# Shaping a minibinder against segregation and condensation protein B

The target was segregation and condensation protein B from an Oscillospiraceae bacterium.

Target sequence: MKEPERTAIIEALLFALAEPIEAEKISEVVGCEVGEAVSAIEKLKTKLERENRGIRILKLAGRYQMSTADEFKEYVEKALDNRRNTPLSQAALEVLSIIAYNQPVSRSFIDRIRGVDSSSSVSNLLSKDLITEAGRLDLPGRPVSFKTTDTFLRCFGLSDLTQLPPVHQENLEFSDASSTEGGEETV

Starting 66-residue minibinder: MEDEEDEKLERQLEESKKKAKEYYKRYKEAVKNGENYLEILAMLLYYYFRYIAAKAELRRRRRRRR

The two are predicted to dock like this:
């Protein structure tokens, strides 16, 4: 395989892939030695930097990823929807924390805990794919419930929900409006 | 006594509120700078939940006393 063709293939792979990839895997796909893949990637990386291109190759922990140049961040962010590049609001984080620690939960449960209407925050989290509908609860009115998504885990750097810091038992009891036995009998 | 539980909840409320504000500031700065904020987010969720839980329980206990 000729070097210019190898470089073009690698550029296409890095552009098409959304996540970091090892040079070894790139060499397997391209059908070349790892050293040849590394040489081509590093040459491309240097060329993009020297030419002040809008796209760069980042090397992170031995992996390569194509990304937009950081010095153009303002332009890229301006062109993108603010919801995608804006930090979550305090209200959204409150709602998200309730869902993350108590899922599956209804909107009314969230509203009760927060003491305010959470409809806009729930809609915002849905639009960001941080939460999703988790079916209907077996309660009067059969309300829709919500849970966190795989996108939430990825965005929060969690392998699974058990990596969230644990909470005290009183917080669990608080989420139910009364003690189990006393509240149910109403004596 | 229930007054001692209220004081414990009030301390939890104030501590978690302070921590949540601190982590939220760091989170906003990390997002703005394109920095890694993953550990900040996990702590933010934790402190927001502790804050909201304490606040809601104090509100519930005050209603029961009226």
């Amino acid at each position: 395989m000729k070097e210019p063709e190898r470089t073009a293939i690698i550029e296409a792979l890095l552009f098409a892939l959304a996540e970091p990839i090892e040079a070894e895997k790139i060499s397997e796909v391209v059908g070349c030695e790892v050293g040849e893949a590394v040489s081509a990637i590093e040459k491309l990386k240097t060329k993009l930097e020297r030419e002040n291109r809008g796209i760069r190759i980042l090397k992170l922990a031995g992996r390569y990823q194509m990304s937009t140049a950081d010095e153009f961040k303002e332009y890229v962010e301006k062109a993108l929807d603010n919801r995608r590049n804006t930090p979550l609001s305090q209200a959204a984080l409150e709602v998200l924390s309730i869902i993350a620690y108590n899922q599956p939960v209804s909107r009314s449960f969230i509203d009760r805990i927060r003491g305010v209407d959470s409809s806009s925050s729930v809609s915002n989290l849905l639009s960001k794919d941080l939460i999703t509908e988790a079916g209907r609860l077996d309660l009067p009115g059969r309300p829709v419930s919500f849970k966190t998504t795989d996108t939430f885990l990825r965005c929060f750097g969690l392998s699974d929900l058990t990596q969230l810091p644990p909470v005290h038992q009183e917080n669990l009891e608080f989420s139910d409006a009364s003690s189990t036995e006393g509240g149910e009998e109403t004596v | 006594m229930e007054d001692e539980e209220d004081e414990k909840l009030e301390r939890q409320l104030e501590e978690s509120k302070k921590k949540a504000k601190e982590y939220y500031k760091r989170y906003k700065e990390a997002v703005k700078n394109g920095e890694n904020y993953l550990e900040i987010l996990a702590m933010l969720l934790y402190y927001y939940f502790r804050y909201i839980a304490a606040k809601a329980e104090l509100r519930r206990r005050r209603r029961r006393r009226r």

The site combined helices and loops. Target helices supplied the stretch from Gln90 to Asn102, along with Ile113, Phe152 and Phe156. Flanking loops carried Pro87 and Leu88 and the segment from Leu164 to Phe174. The binder met this surface with two helices, the second making most of the contacts. All structures and binding outcomes here were computed, and none was tested by experiment.

## Trial 1

Binder Tyr24 was changed to Lys, and Ala42 to Lys. In the first helix, Tyr24 had hydrogen-bonded to the backbone of target Leu88 and rested against Ser89, Gln90 and Leu93. Ala42, in the second, had grazed target Phe156 and Pro165.

This variant was predicted to bind much more loosely than the starting design, which remained the running best. It could not be placed reliably on the target. Losing the ring and introducing charge beside nonpolar residues were both plausible causes.

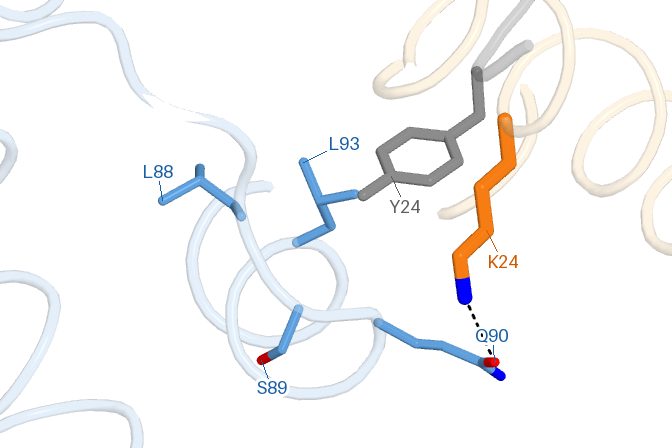
Tyr24 to Lys near target Leu88, Ser89, Gln90 and Leu93, with the old side chain gray, the new one orange and target residues blue. These views use one predicted model apiece and draw its polar contacts as dashes; the text follows the consensus of the predictions, so the two can differ.

## Trial 2

Binder Leu44, in the second helix and in faint contact with target Leu93, was changed to Glu.

For predicted binding, the change was strongly detrimental and was dropped. No dependable binding arrangement emerged. Despite its light contact, leucine may have maintained a nonpolar environment in which a carboxylate was costly to bury.

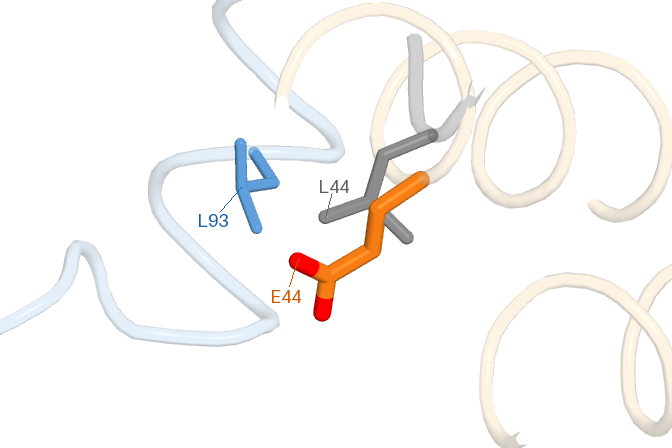
Leu44 to Glu beside target Leu93, with the variant overlaid on the earlier design's pose.

## Trial 3

Binder Ala56 was changed to Gly. Its methyl group had nestled against target Ile113 and Phe174.

The modeled outcome was a binder far looser than the running best, so alanine stayed. The variant's position on the target was uncertain. Glycine removes the methyl group and makes a helix more flexible, and either effect could have mattered.

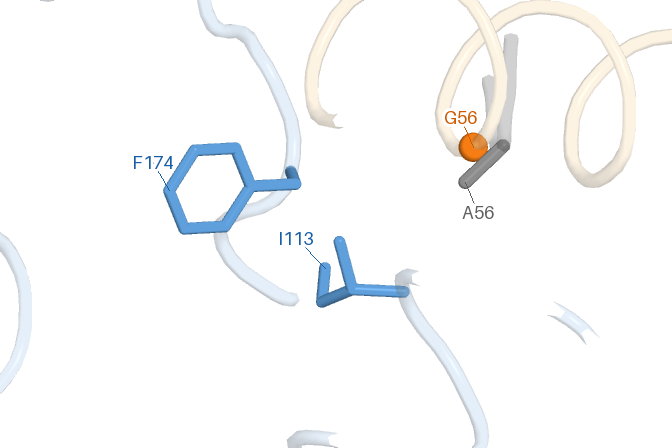
Ala56 to Gly beside target Ile113 and Phe174.

## Trial 4

Binder Leu44, at the edge of contact with target Leu93, was changed to Phe.

The resulting binder was expected to be looser than the running best and was set aside. Phe44 reached target Gln90, Leu93 and Glu94, but the binder moved. Its Tyr48 left Gln90 and Leu93 while gaining Ile98, and its Ile52 left Glu94. The larger ring apparently made its contacts at its neighbors' expense.

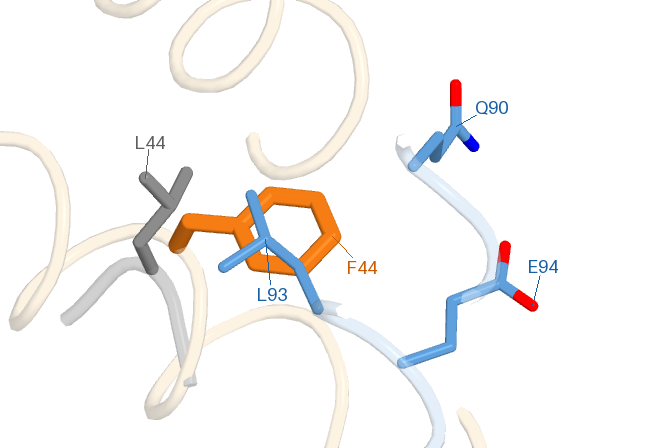
Leu44 to Phe near target Gln90, Leu93 and Glu94.

## Trial 5

Binder Leu44, still just brushing target Leu93, was changed to Gln.

With this change, the binder was predicted to bind far worse, and leucine was retained. No convincing complex was obtained. Since glutamine is neutral, charge alone could not account for the pattern. Together, Glu, Phe and Gln suggested that position 44 needed a nonpolar side chain of moderate size.

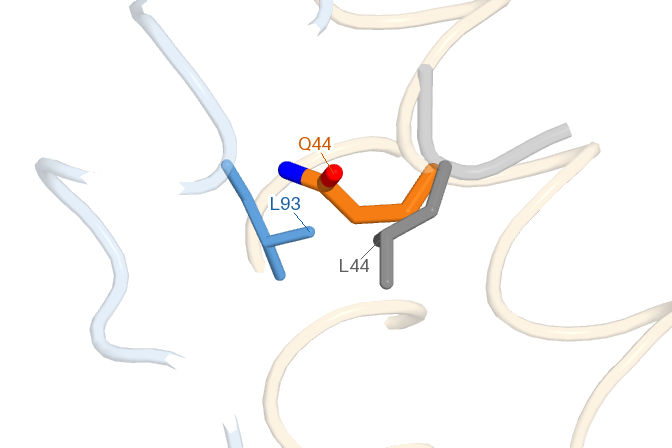
Leu44 to Gln beside target Leu93.

## Trial 6

Binder Tyr24 was changed to Leu, and Leu45 to Gln. Tyr24 had bonded to the backbone of target Leu88, while Leu45 had sat among target Leu96, Ser97, Phe152 and Phe156.

Of the two designs, the running best was the better predicted binder by a wide margin and was kept. The variant found no reliable placement. Leucine could not reproduce the tyrosine's hydrogen bond, and glutamine brought an amide to a largely hydrophobic patch, but their effects could not be separated.

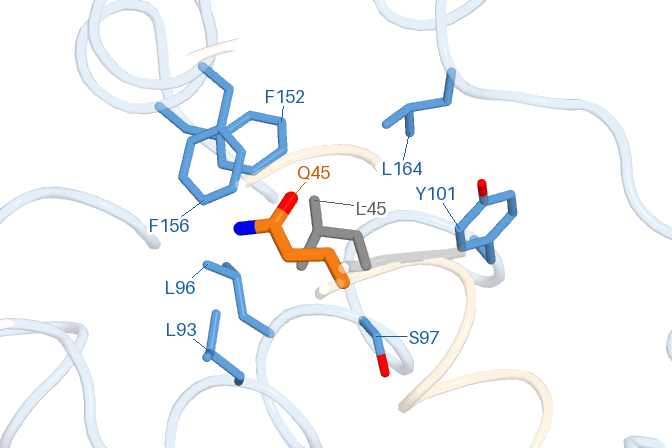
Leu45 to Gln near target Leu96, Ser97, Phe152 and Phe156, with the variant overlaid on the earlier design's pose.

## Trial 7

Binder Glu57, late in the second helix, was changed to Asn. It had only skimmed target Phe174.

The variant was predicted to bind much more tightly and became the running best. Asn57 hydrogen-bonded to the backbone of target Asn171 and Glu173 and lay against Leu172 and Glu173. Binder Arg61 also gained a salt bridge to Glu173. An amide can both donate and accept hydrogen bonds, which probably suited this loop better than a negative charge near its glutamates.

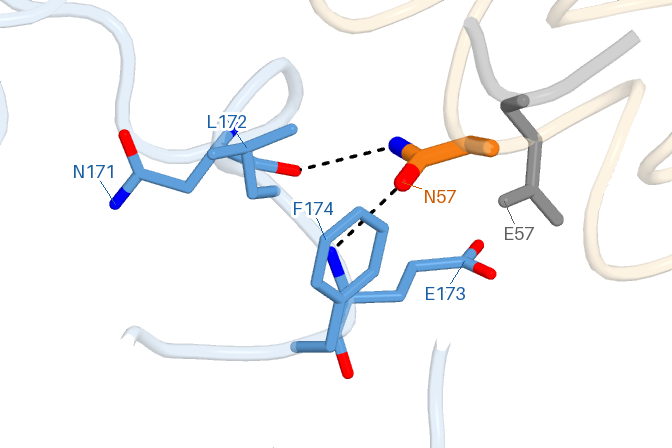
Glu57 to Asn beside target Asn171, Leu172, Glu173 and Phe174.

## Trial 8

Binder Phe49, midway along the second helix, was changed to Tyr. Its ring had contacted target Ser97, Tyr101, Asn102, Val167 and Leu172.

The change was beneficial for computed binding and joined Asn57 in the running best. Tyr49 kept those contacts apart from Leu172, added target Ile98 and Asn171, and hydrogen-bonded to Asn102. The likely advantage was a hydroxyl that found a polar partner while the ring stayed packed.

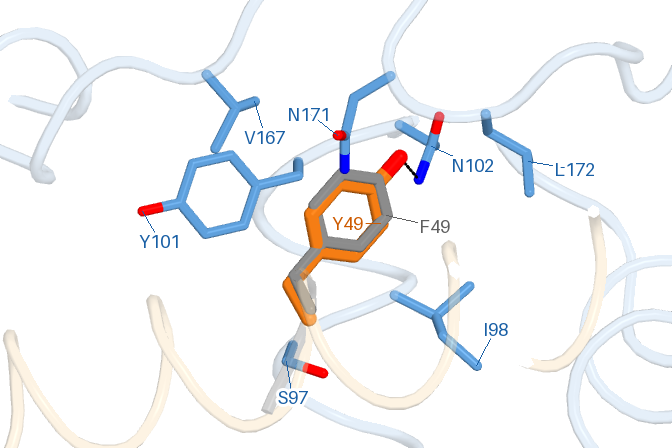
Phe49 to Tyr among target Ser97, Ile98, Tyr101, Asn102 and Val167.

## Trial 9

Binder Leu9 was changed to Tyr, and Leu41 to Ile. Leu9, in the first helix, had marginal contact with target Glu173, and Leu41, in the second, had leaned on target Phe156.

The pair gave a binder likely looser than the running best, and neither change was kept. Tyr9 hydrogen-bonded to Glu173, and Ile41 still met Phe156. However, binder Glu5 now lay close to Glu173, and binder Tyr37 lost its bond to target Asn85. Repulsion between the glutamates may have offset the new bond, though isoleucine's different branching could also have contributed.

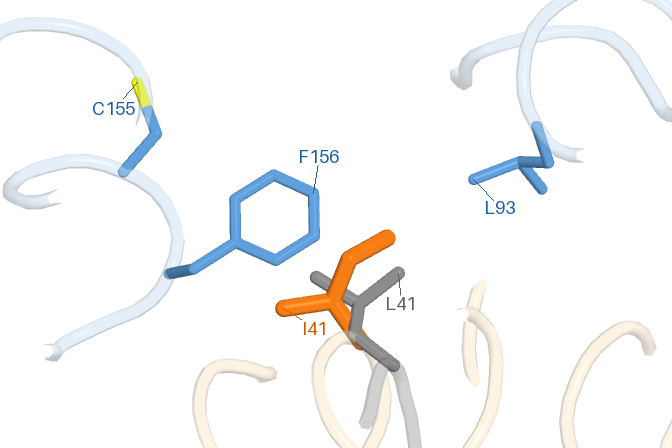
Leu41 to Ile near target Leu93, Cys155 and Phe156.

## Trial 10

Binder Tyr27 was changed to Phe, and Ala53 to Tyr. Tyr27 had rested on target Pro87 and hydrogen-bonded to the Leu88 backbone, while Ala53 had touched target Asn171.

The resulting binder was modeled as far looser than the running best and was discarded. Phe27 made no lasting target contact. Tyr53 bonded to the Asn171 backbone and reached Leu172, but binder Tyr49 lost its packing against target Asn102. The missing hydroxyl at 27, added bulk at 53, or both may have been responsible.

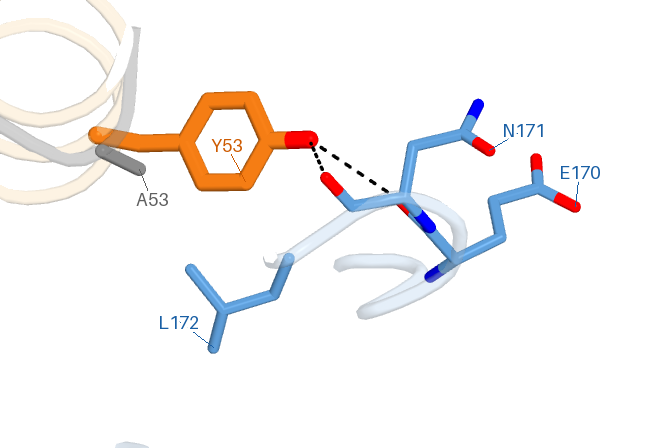
Ala53 to Tyr beside target Glu170, Asn171 and Leu172.

## Trial 11

Binder Tyr37, in the loop between the helices, was changed to Leu. It had touched and hydrogen-bonded to target Asn85.

With leucine, the binder was expected to bind about equally well, and the running best stood. Leu37 had no persistent target contact. Binder Leu44 gained packing with target Leu93, and binder Leu45 with Leu164, while some other contacts lapsed. The bond to Asn85 seemed dispensable.

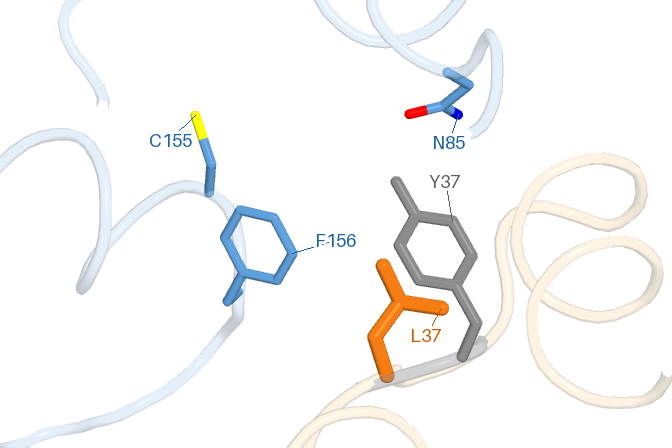
Tyr37 to Leu near target Asn85, Cys155 and Phe156.

## Trial 12

Binder Tyr49 was changed to Met, and Arg64 to Tyr. Tyr49 had occupied the site around target Tyr101 and bonded to Asn102, whereas Arg64, near the binder's end, had scarcely reached target Glu184.

Between this variant and the running best, the prediction heavily favored the running best, which was retained. Met49 still touched target Ser97, Tyr101 and Val167 but lost Ile98, Asn102 and Asn171. Tyr64 found no stable partner, and binder Ala56 left target Ile113. Loss of the ring at 49 was a plausible cause, although the change was not isolated.

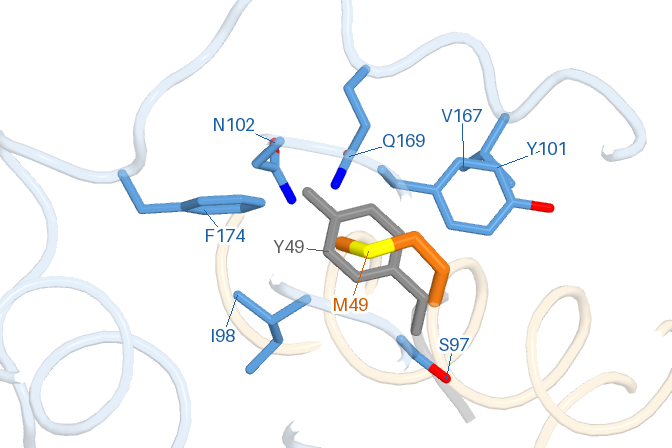
Tyr49 to Met among target Ser97, Ile98, Tyr101, Asn102 and Val167.

## Trial 13

Binder Leu41 was changed to Gln, and Tyr49 to Arg. Leu41 had lain against target Phe156, and Tyr49 had spanned target Ser97, Ile98, Tyr101, Asn102, Val167 and Asn171.

This variant was predicted to bind much more loosely and was not carried forward. Gln41 kept Phe156 and bonded to the target Cys155 backbone. Arg49 touched target Tyr101, Val167 and Phe174 but made no bond to Asn102, and binder Ala56 again left Ile113. As with methionine, a flexible chain seemed a poor substitute for the ring, though Gln41 may have shared the cost.

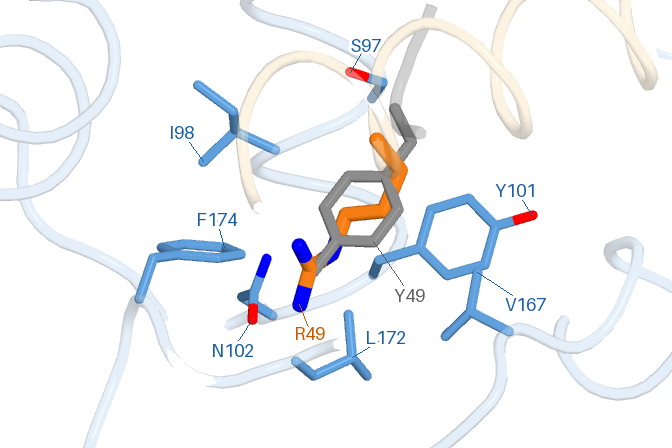
Tyr49 to Arg near target Tyr101, Asn102, Val167 and Phe174.

## Trial 14

Binder Leu38 was changed to Ser, and Tyr48 to Lys, both in the second helix. Leu38 had touched target Phe156 and Gly157, and Tyr48 had covered target Gln90, Leu93 and Glu94.

Together the changes were beneficial for predicted binding, and both entered the running best. Ser38 hydrogen-bonded to the target Cys155 backbone while staying against Phe156. Lys48 bonded to Gln90 and lay along Glu94, and binder Leu44 now packed with target Leu93. Both positions apparently accommodated polar groups with nearby partners, but neither change could be credited alone.

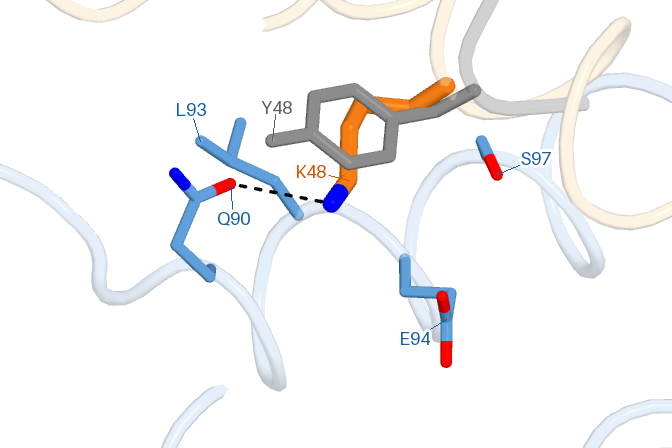
Tyr48 to Lys near target Gln90, Leu93, Glu94 and Ser97.

## Trial 15

Binder Lys21, in the first helix and without sustained target contact, was changed to Asp.

The computed outcome was a binder roughly on par with the running best, so lysine stayed. Asp21 only brushed target Gln90. This position probably lay too far toward the rim for a charge reversal to matter.

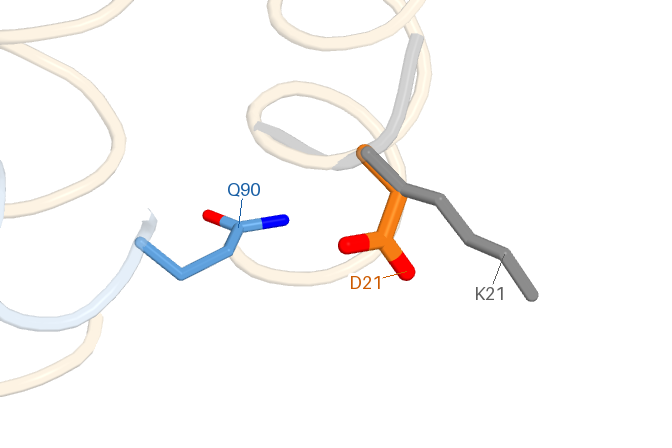
Lys21 to Asp near target Gln90.

## The final design and the target's preferences

The overall best design came from trial 14 and carried Leu38 to Ser, Tyr48 to Lys, Phe49 to Tyr and Glu57 to Asn. It was predicted to bind far better than the starting design, with a confidently modeled interface.

Final sequence: MEDEEDEKLERQLEESKKKAKEYYKRYKEAVKNGENYSEILAMLLYYKYRYIAAKANLRRRRRRRR

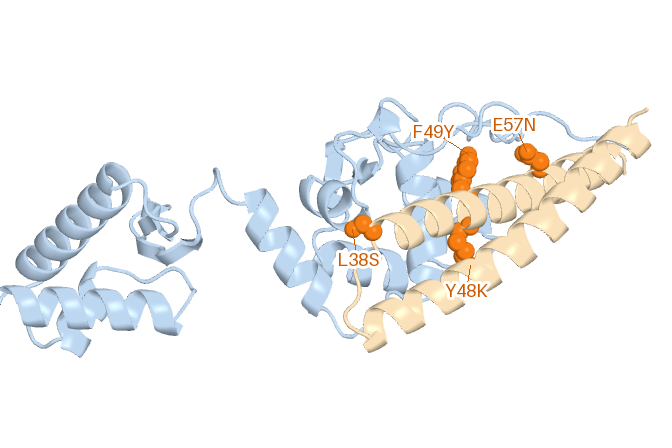
The final complex, with the target pale blue, the binder pale orange and side chains that differ from the start shown as orange spheres.

The predictions favored a nonpolar center on the binder's second helix, with Leu44 beside target Leu93, Leu41 and Leu45 against Phe156, and Ala56 against Ile113 and Phe174. Position 49 favored an aromatic ring, preferably tyrosine, which could bond to target Asn102. In the first helix, Tyr24 and Tyr27 held the target Leu88 backbone, although their replacements were tried only alongside other changes.

Around this center, the predictions favored polar groups with specific partners. The clearest was binder Asn57 on the target backbone at Asn171 and Glu173. Binder Ser38 and Lys48 helped as a pair, and binder arginines at 50, 60, 61 and 64 formed salt bridges with target Glu170, Glu173 and Glu181. Binder positions 21 and 37 tolerated the changes tried.

The predictions argued against polar or bulky residues at binder position 44 and glycine at 56. More tentatively, they disfavored losing the ring at 49 or placing acidic groups near target Glu173.